Researcher: The target is a DUF222 domain-containing protein from Glycomyces.

Target sequence: MVKDPLIRDLVAILLPLPGKLLPEADLEYFEECERTLEATYNAREELAEQMAETAETADTDPLLTAITEASRIIDAQEEQRRLLFAYAREHVRGRPYSFDALGRAAGKPASTVRSSIKQADIDAVAELLGRAARENATVSAEEAAFQNMRGLLDRLEHTGRKELLADGGAQLRPLLAGLHEEAVERVIARLRGDYAEVRPRPGSKLARILEDKVQE

Starting minibinder: MSDDDEIEELRMNIPHLEKIISDLLEAVGSGDPEHLAALAFYMRGFGFPVGIDDPEERARVHRRFFEKILHEMFLSQRRLDELERRARR

In silico complex, binder last:
Amino acid sequence: MVKDPLIRDLVAILLPLPGKLLPEADLEYFEECERTLEATYNAREELAEQMAETAETADTDPLLTAITEASRIIDAQEEQRRLLFAYAREHVRGRPYSFDALGRAAGKPASTVRSSIKQADIDAVAELLGRAARENATVSAEEAAFQNMRGLLDRLEHTGRKELLADGGAQLRPLLAGLHEEAVERVIARLRGDYAEVRPRPGSKLARILEDKVQE
Amino acid sequence: MSDDDEIEELRMNIPHLEKIISDLLEAVGSGDPEHLAALAFYMRGFGFPVGIDDPEERARVHRRFFEKILHEMFLSQRRLDELERRARR
């Protein structure tokens, strides 16, 4: 049990006990209320130990640390809200959301919303959306390659290797869709017997996997 | 590991992953015991079961191995692209 009166007061502020919970008619409700109360006491004890350890280790004031953390959370949420405002004004498809609508959603005057949006917020949203678009394109290419490849092994069995490699691998190429064009060409070249020797980088995880038992 | 070392490793390893794909397709497409033995060597190295007698189970395991190598290729290429962008500043 942490005995520092300051830390005890801080955990009481940060993790308040549930309000008065009068038992009702059934046992299940009463037992859930008791579990909730016990969980809160356990969380207070854990938080108190963490605060005491941090204060000792970093030689810091636990009250000022708690205020700093609360301020960090507020600042992070305000930044997120600014990004949503910037999205709604500058990046949303179709008609921009009005400042009045944004103000009502945020509980702020429209003028406060208008003045809060910075060019940096607009640019940050553009970067995030551009990153997401690239990630989605990569996932789609991987999914297409997996779908094509699920059928490829069956097709090799039924159609035959010689036919799939005919005409420079014309029938094989759609089944390799999703790989880089250079990778497709190298795969096809190897299947035809026309390939350069390749080795994994010495010392890499891949090299160790491949060197097991075969270096003779 | 430095970015330059990681770039070199990826540039050497990606073509070998492509070789494993080609070797898998060759083994499955030909059914040649020598090619199937080489495929089993790769699979054992990656921790996949080998020596499966049931053709349906073997086909399922070959598909899972192929998906694993394809996934490794996509991750490796994505990482290489990221590192090359960083090197350009």

All structures and binding effects here are computed predictions, with no measurements behind them. What do the binder changes E9→L and N13→H do?

Modeller: They are expected to hurt. In the parent sequence, both residues sit on helix 1: E9 rests against target R201 and S204, while N13 hydrogen-bonds to S204 and the R201 backbone. The variant cannot be placed reliably, so disruption of those bonds is only an inference.

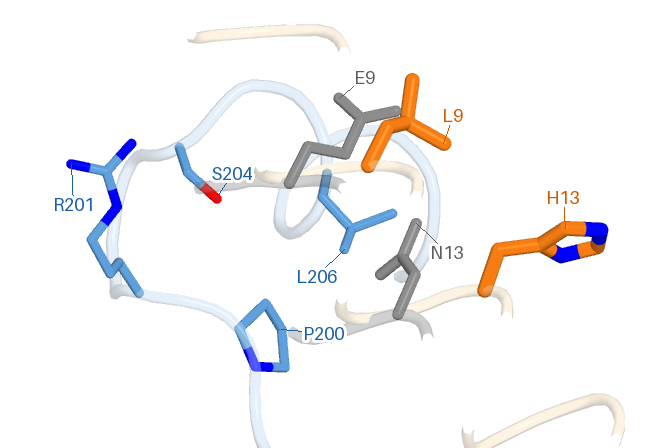
Binder E9→L and N13→H, with old side chains gray, new ones orange, and target P200, R201, S204 and L206 blue. Dashes in these pictures mark polar contacts in a single prediction; some don't hold up in repeat predictions, and the text doesn't count them.

Researcher: What about E26→L with L75→Q?

Modeller: This pair is predicted to improve binding and is carried forward. On helix 1, binder position 26 trades a salt bridge with target R161 for nonpolar contact with R161 and L191, which plausibly suits leucine. Position 75, on helix 3, has no lasting target contact either way, though it could contribute indirectly.

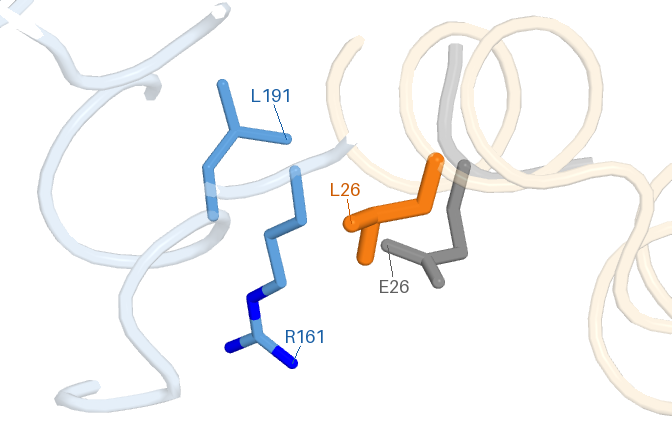
Binder E26→L beside target R161 and L191.

Researcher: And E18→Q with G45→S?

Modeller: Predicted binding is severely impaired, so the parent sequence stays. Binder E18, on helix 1, lies against target A183 and V187 and pairs with R186, while G45, on helix 2, grazes target I209. Glutamine removes the charge, but without a dependable model of the variant complex, the cause remains open.

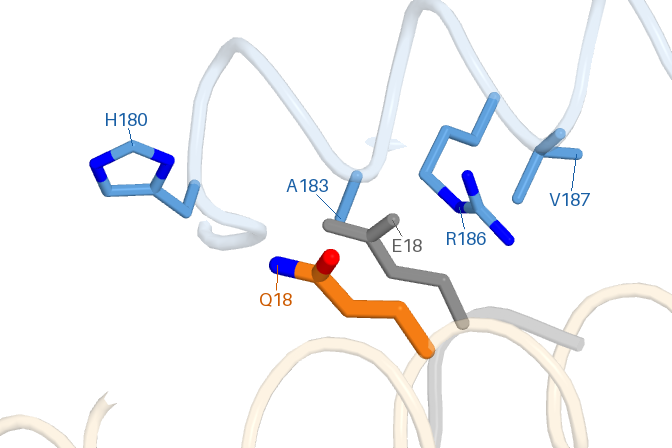
Binder E18→Q with target A183, R186 and V187.

Researcher: How do F66→L and L70→G on helix 3 fare?

Modeller: They are expected to hurt and are dropped. Binder L66 keeps phenylalanine's contact with target M149 and adds L153, but G70 loses leucine's contacts with target F146 and L179. Stripping a side chain from this hydrophobic patch is the likelier cost, although the changes are not separated.

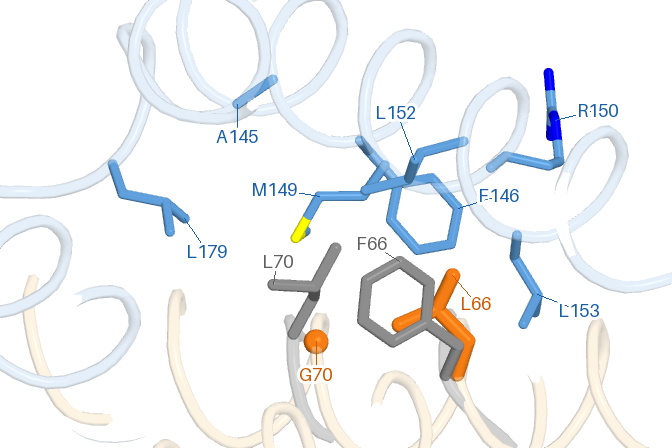
Binder F66→L and L70→G with target F146, M149, L153 and L179.

Researcher: What happens with N13→R and R63→M?

Modeller: A large loss of binding is predicted, and neither is kept. Binder N13 fits against target P200 and L206 while making its hydrogen bonds, and R63, on helix 3, forms a salt bridge with target D154. Arginine may be too long for the first site, and methionine cannot make the bridge, but the variant's placement is too uncertain to tell what matters.

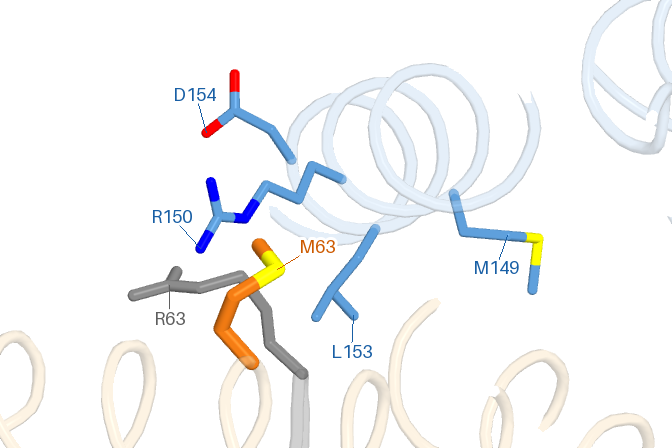
Binder R63→M with target R150, L153 and D154.

Researcher: How about G45→R with F66→G?

Modeller: Together they are expected to help, and both join the parent sequence. Where glycine only brushes target I209, binder R45 lies along I209 and L210 and hydrogen-bonds to the E211 backbone. Binder G66 gives up contact with target M149. Arginine's long stem and polar tip may more than repay that loss.

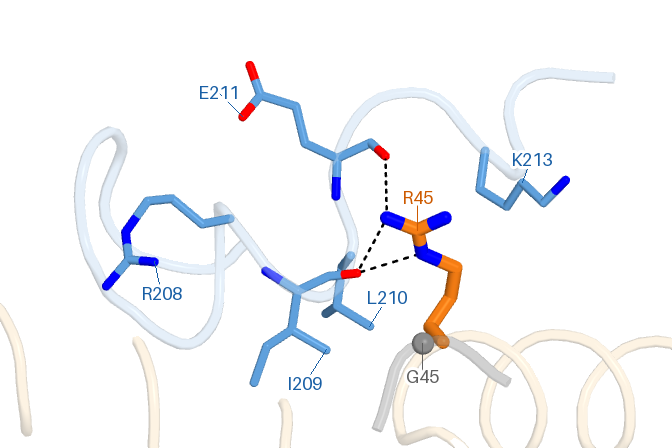
Binder G45→R beside target I209, L210 and E211.

Researcher: What do E18→D and F41→Y do?

Modeller: Predicted binding is essentially unchanged, so the parent sequence stands. The shorter binder D18 keeps the salt bridge to target R186 but loses V187. On helix 2, Y41 turns a glancing contact with target L210 into a hydrogen bond to its backbone. These effects may cancel, or both may be small.

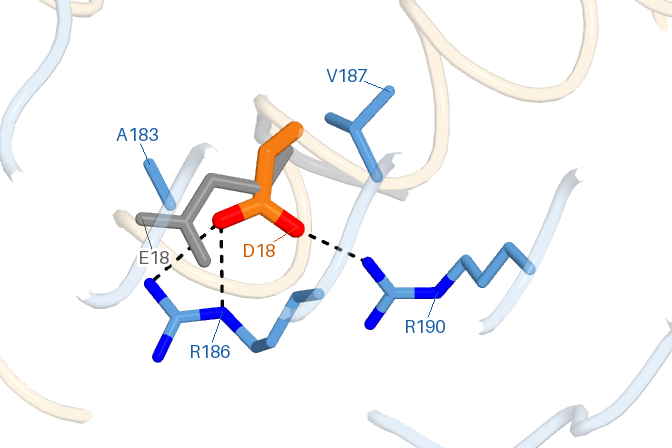
Binder E18→D with target A183, R186 and V187.

Researcher: And V28→Q with Q77→H?

Modeller: They are expected to make little difference and are left out. On helix 1, binder Q28 retains valine's contacts with target L153 and L156, though not E157. On helix 3, H77 meets target H180 as glutamine does. Both sites seem to tolerate some variety.

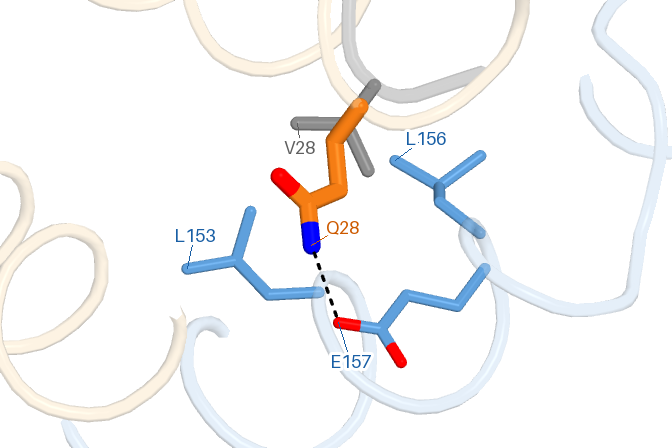
Binder V28→Q with target L153, L156 and E157.

Researcher: What about F41→P with F74→Y?

Modeller: This variant is predicted to impair binding and is set aside. On helix 3, binder Y74 gains a hydrogen bond to the target A177 backbone but loses T138 and A141. Binder P41 touches target K213, while R45 loses its bond to target E211. Proline may distort helix 2, though tyrosine could share the blame.

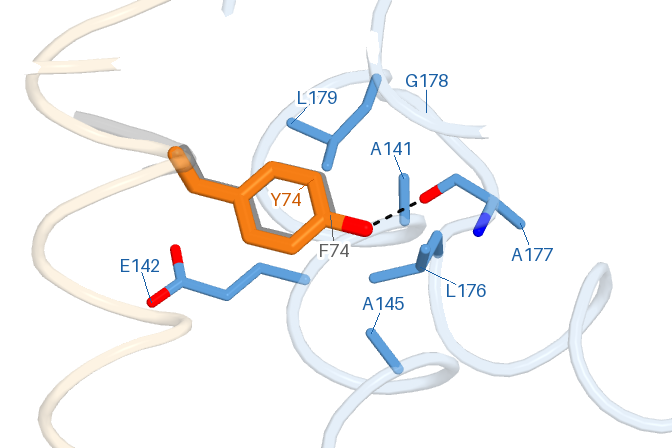
Binder F74→Y with target A141, E142, A145, A177 and L179.

Researcher: How do R44→D and R78→A fare?

Modeller: They are expected to help and are both retained. Binder position 44, on helix 2, makes no persistent target contact before or after. On helix 3, A78 still touches target T138 but lacks arginine's salt bridge to E135. Contacts appear elsewhere, including binder P15 with target V198, yet they do not clearly explain the gain.

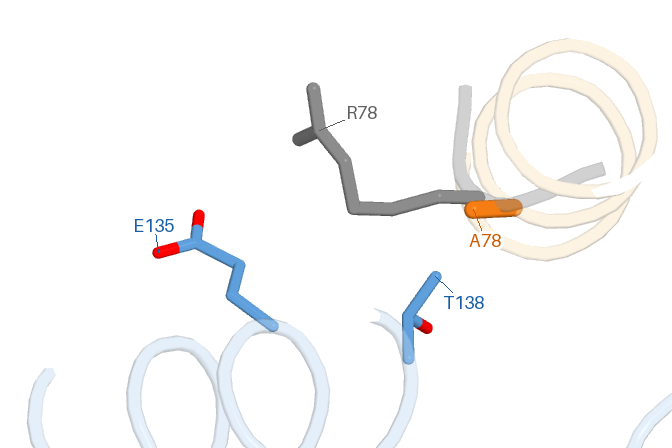
Binder R78→A beside target E135 and T138.

Researcher: What follows from E8→Y and N13→L on helix 1?

Modeller: They are expected to hurt badly, leaving the parent sequence in place. Binder Y8 loses glutamate's salt bridge to target R201. L13 still touches target L206, but its side chain cannot replace asparagine's hydrogen bonds. Binder D5, E9 and M12 also lose contacts with R201, suggesting that this network holds the target loop cooperatively.

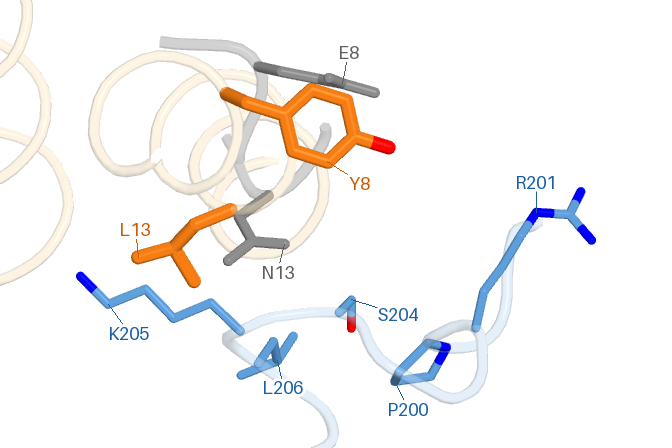
Binder N13→L and E8→Y with target P200, R201, S204 and L206.

Researcher: And N13→I with L26→E?

Modeller: Impaired binding is predicted, so neither stays. Binder I13 keeps target L206 but loses P200 and the hydrogen bonds, and neighbouring helix 1 residues again lose contact with target R201. Binder E26 regains its salt bridge to target R161 and gives up L191. Either change could contribute.

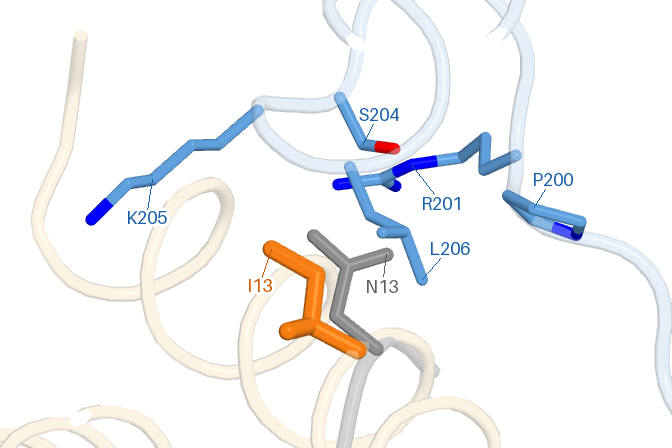
Binder N13→I with target P200, R201, S204 and L206.

Researcher: What about E18→A, E67→S and Q77→N together?

Modeller: They are predicted to improve binding and enter the parent sequence. Binder A18 gives up the salt bridge to target R186, S67 on helix 3 now only skims target F146, and N77 touches target H180 without glutamine's hydrogen bond. Meanwhile, binder P15 meets target R186 and binder D23 pairs with target R190. Smaller side chains may let the helices settle differently, but no single change can be credited.

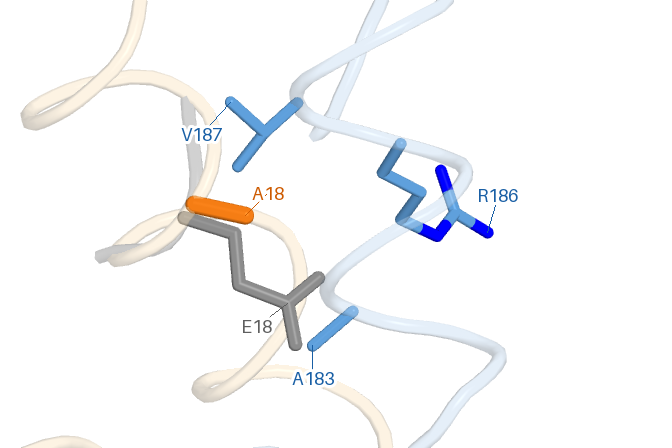
Binder E18→A with target A183, R186 and V187.

Researcher: How do S22→F and L26→M fare?

Modeller: A steep drop in binding is expected, and both are discarded. On helix 1, binder S22 sits against target R190, and L26 against R161 and L191. Phenylalanine may be too bulky for serine's place, though there is no trustworthy arrangement of the variant complex to confirm it.

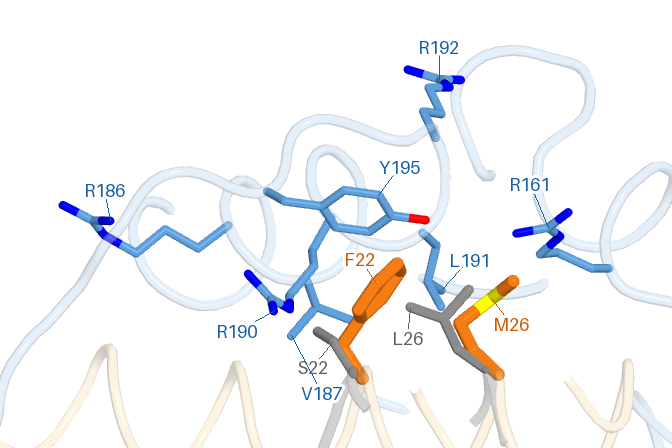
Binder S22→F and L26→M overlaid on the parent sequence's pose, with target R161, R190 and L191.

Researcher: And E6→K, I14→V and D23→R?

Modeller: These helix 1 changes are predicted to impair binding sharply and are not kept. Binder E6 and I14 only brush target R201 and A183, respectively, while D23 forms the salt bridge to R190. Both charge reversals would put positive groups near target arginines. Repulsion is plausible, but the variant's position on the target is unresolved.

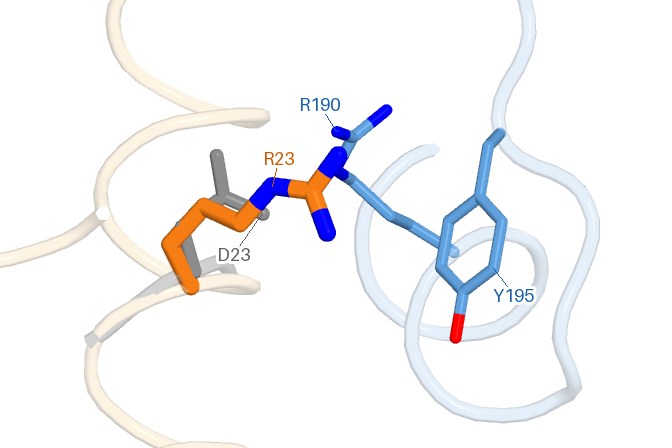
Binder D23→R overlaid on the parent sequence's pose, with target R190 and Y195.

Researcher: Which design ranks best overall?

Modeller: The one carrying E18→A, E26→L, R44→D, G45→R, F66→G, E67→S, L75→Q, Q77→N and R78→A. It is predicted to bind far better than the start, with a confidently modelled interface.

Its sequence: MSDDDEIEELRMNIPHLAKIISDLLLAVGSGDPEHLAALAFYMDRFGFPVGIDDPEERARVHRRFGSKILHEMFQSNARLDELERRARR

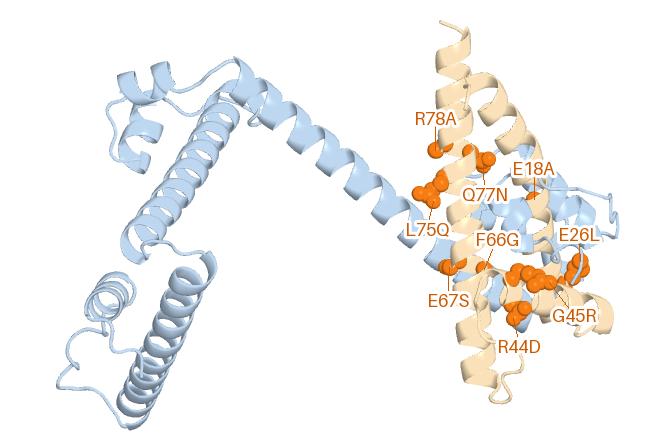
The whole final complex, with the target pale blue, the binder pale orange and side chains that differ from the start as orange spheres.

Researcher: What does this target want from a binder?

Modeller: The predictions favor a polar grip on the target loop around R201 and S204, with acidic binder residues at 5 and 8 and asparagine at 13. Further along helix 1, they favor a small residue at 22, an acid at 23 facing target R190, and leucines at 25 and 26 against target L191. Binder position 18 need not be charged.

On helix 2, the favored design lays aromatic residues at 41, 42 and 46, plus arginine at 45, against target I209 and L210. On helix 3, hydrophobic L70 and F74 cover the patch around target A145 and L179, while binder positions 66, 67 and 78 can be small.

The predictions argue against replacing binder N13, adding bulk at 22, placing positive charge at 6 or 23, or using proline at 41 or glycine at 70. Each warning is an inference, because each of those changes comes with others.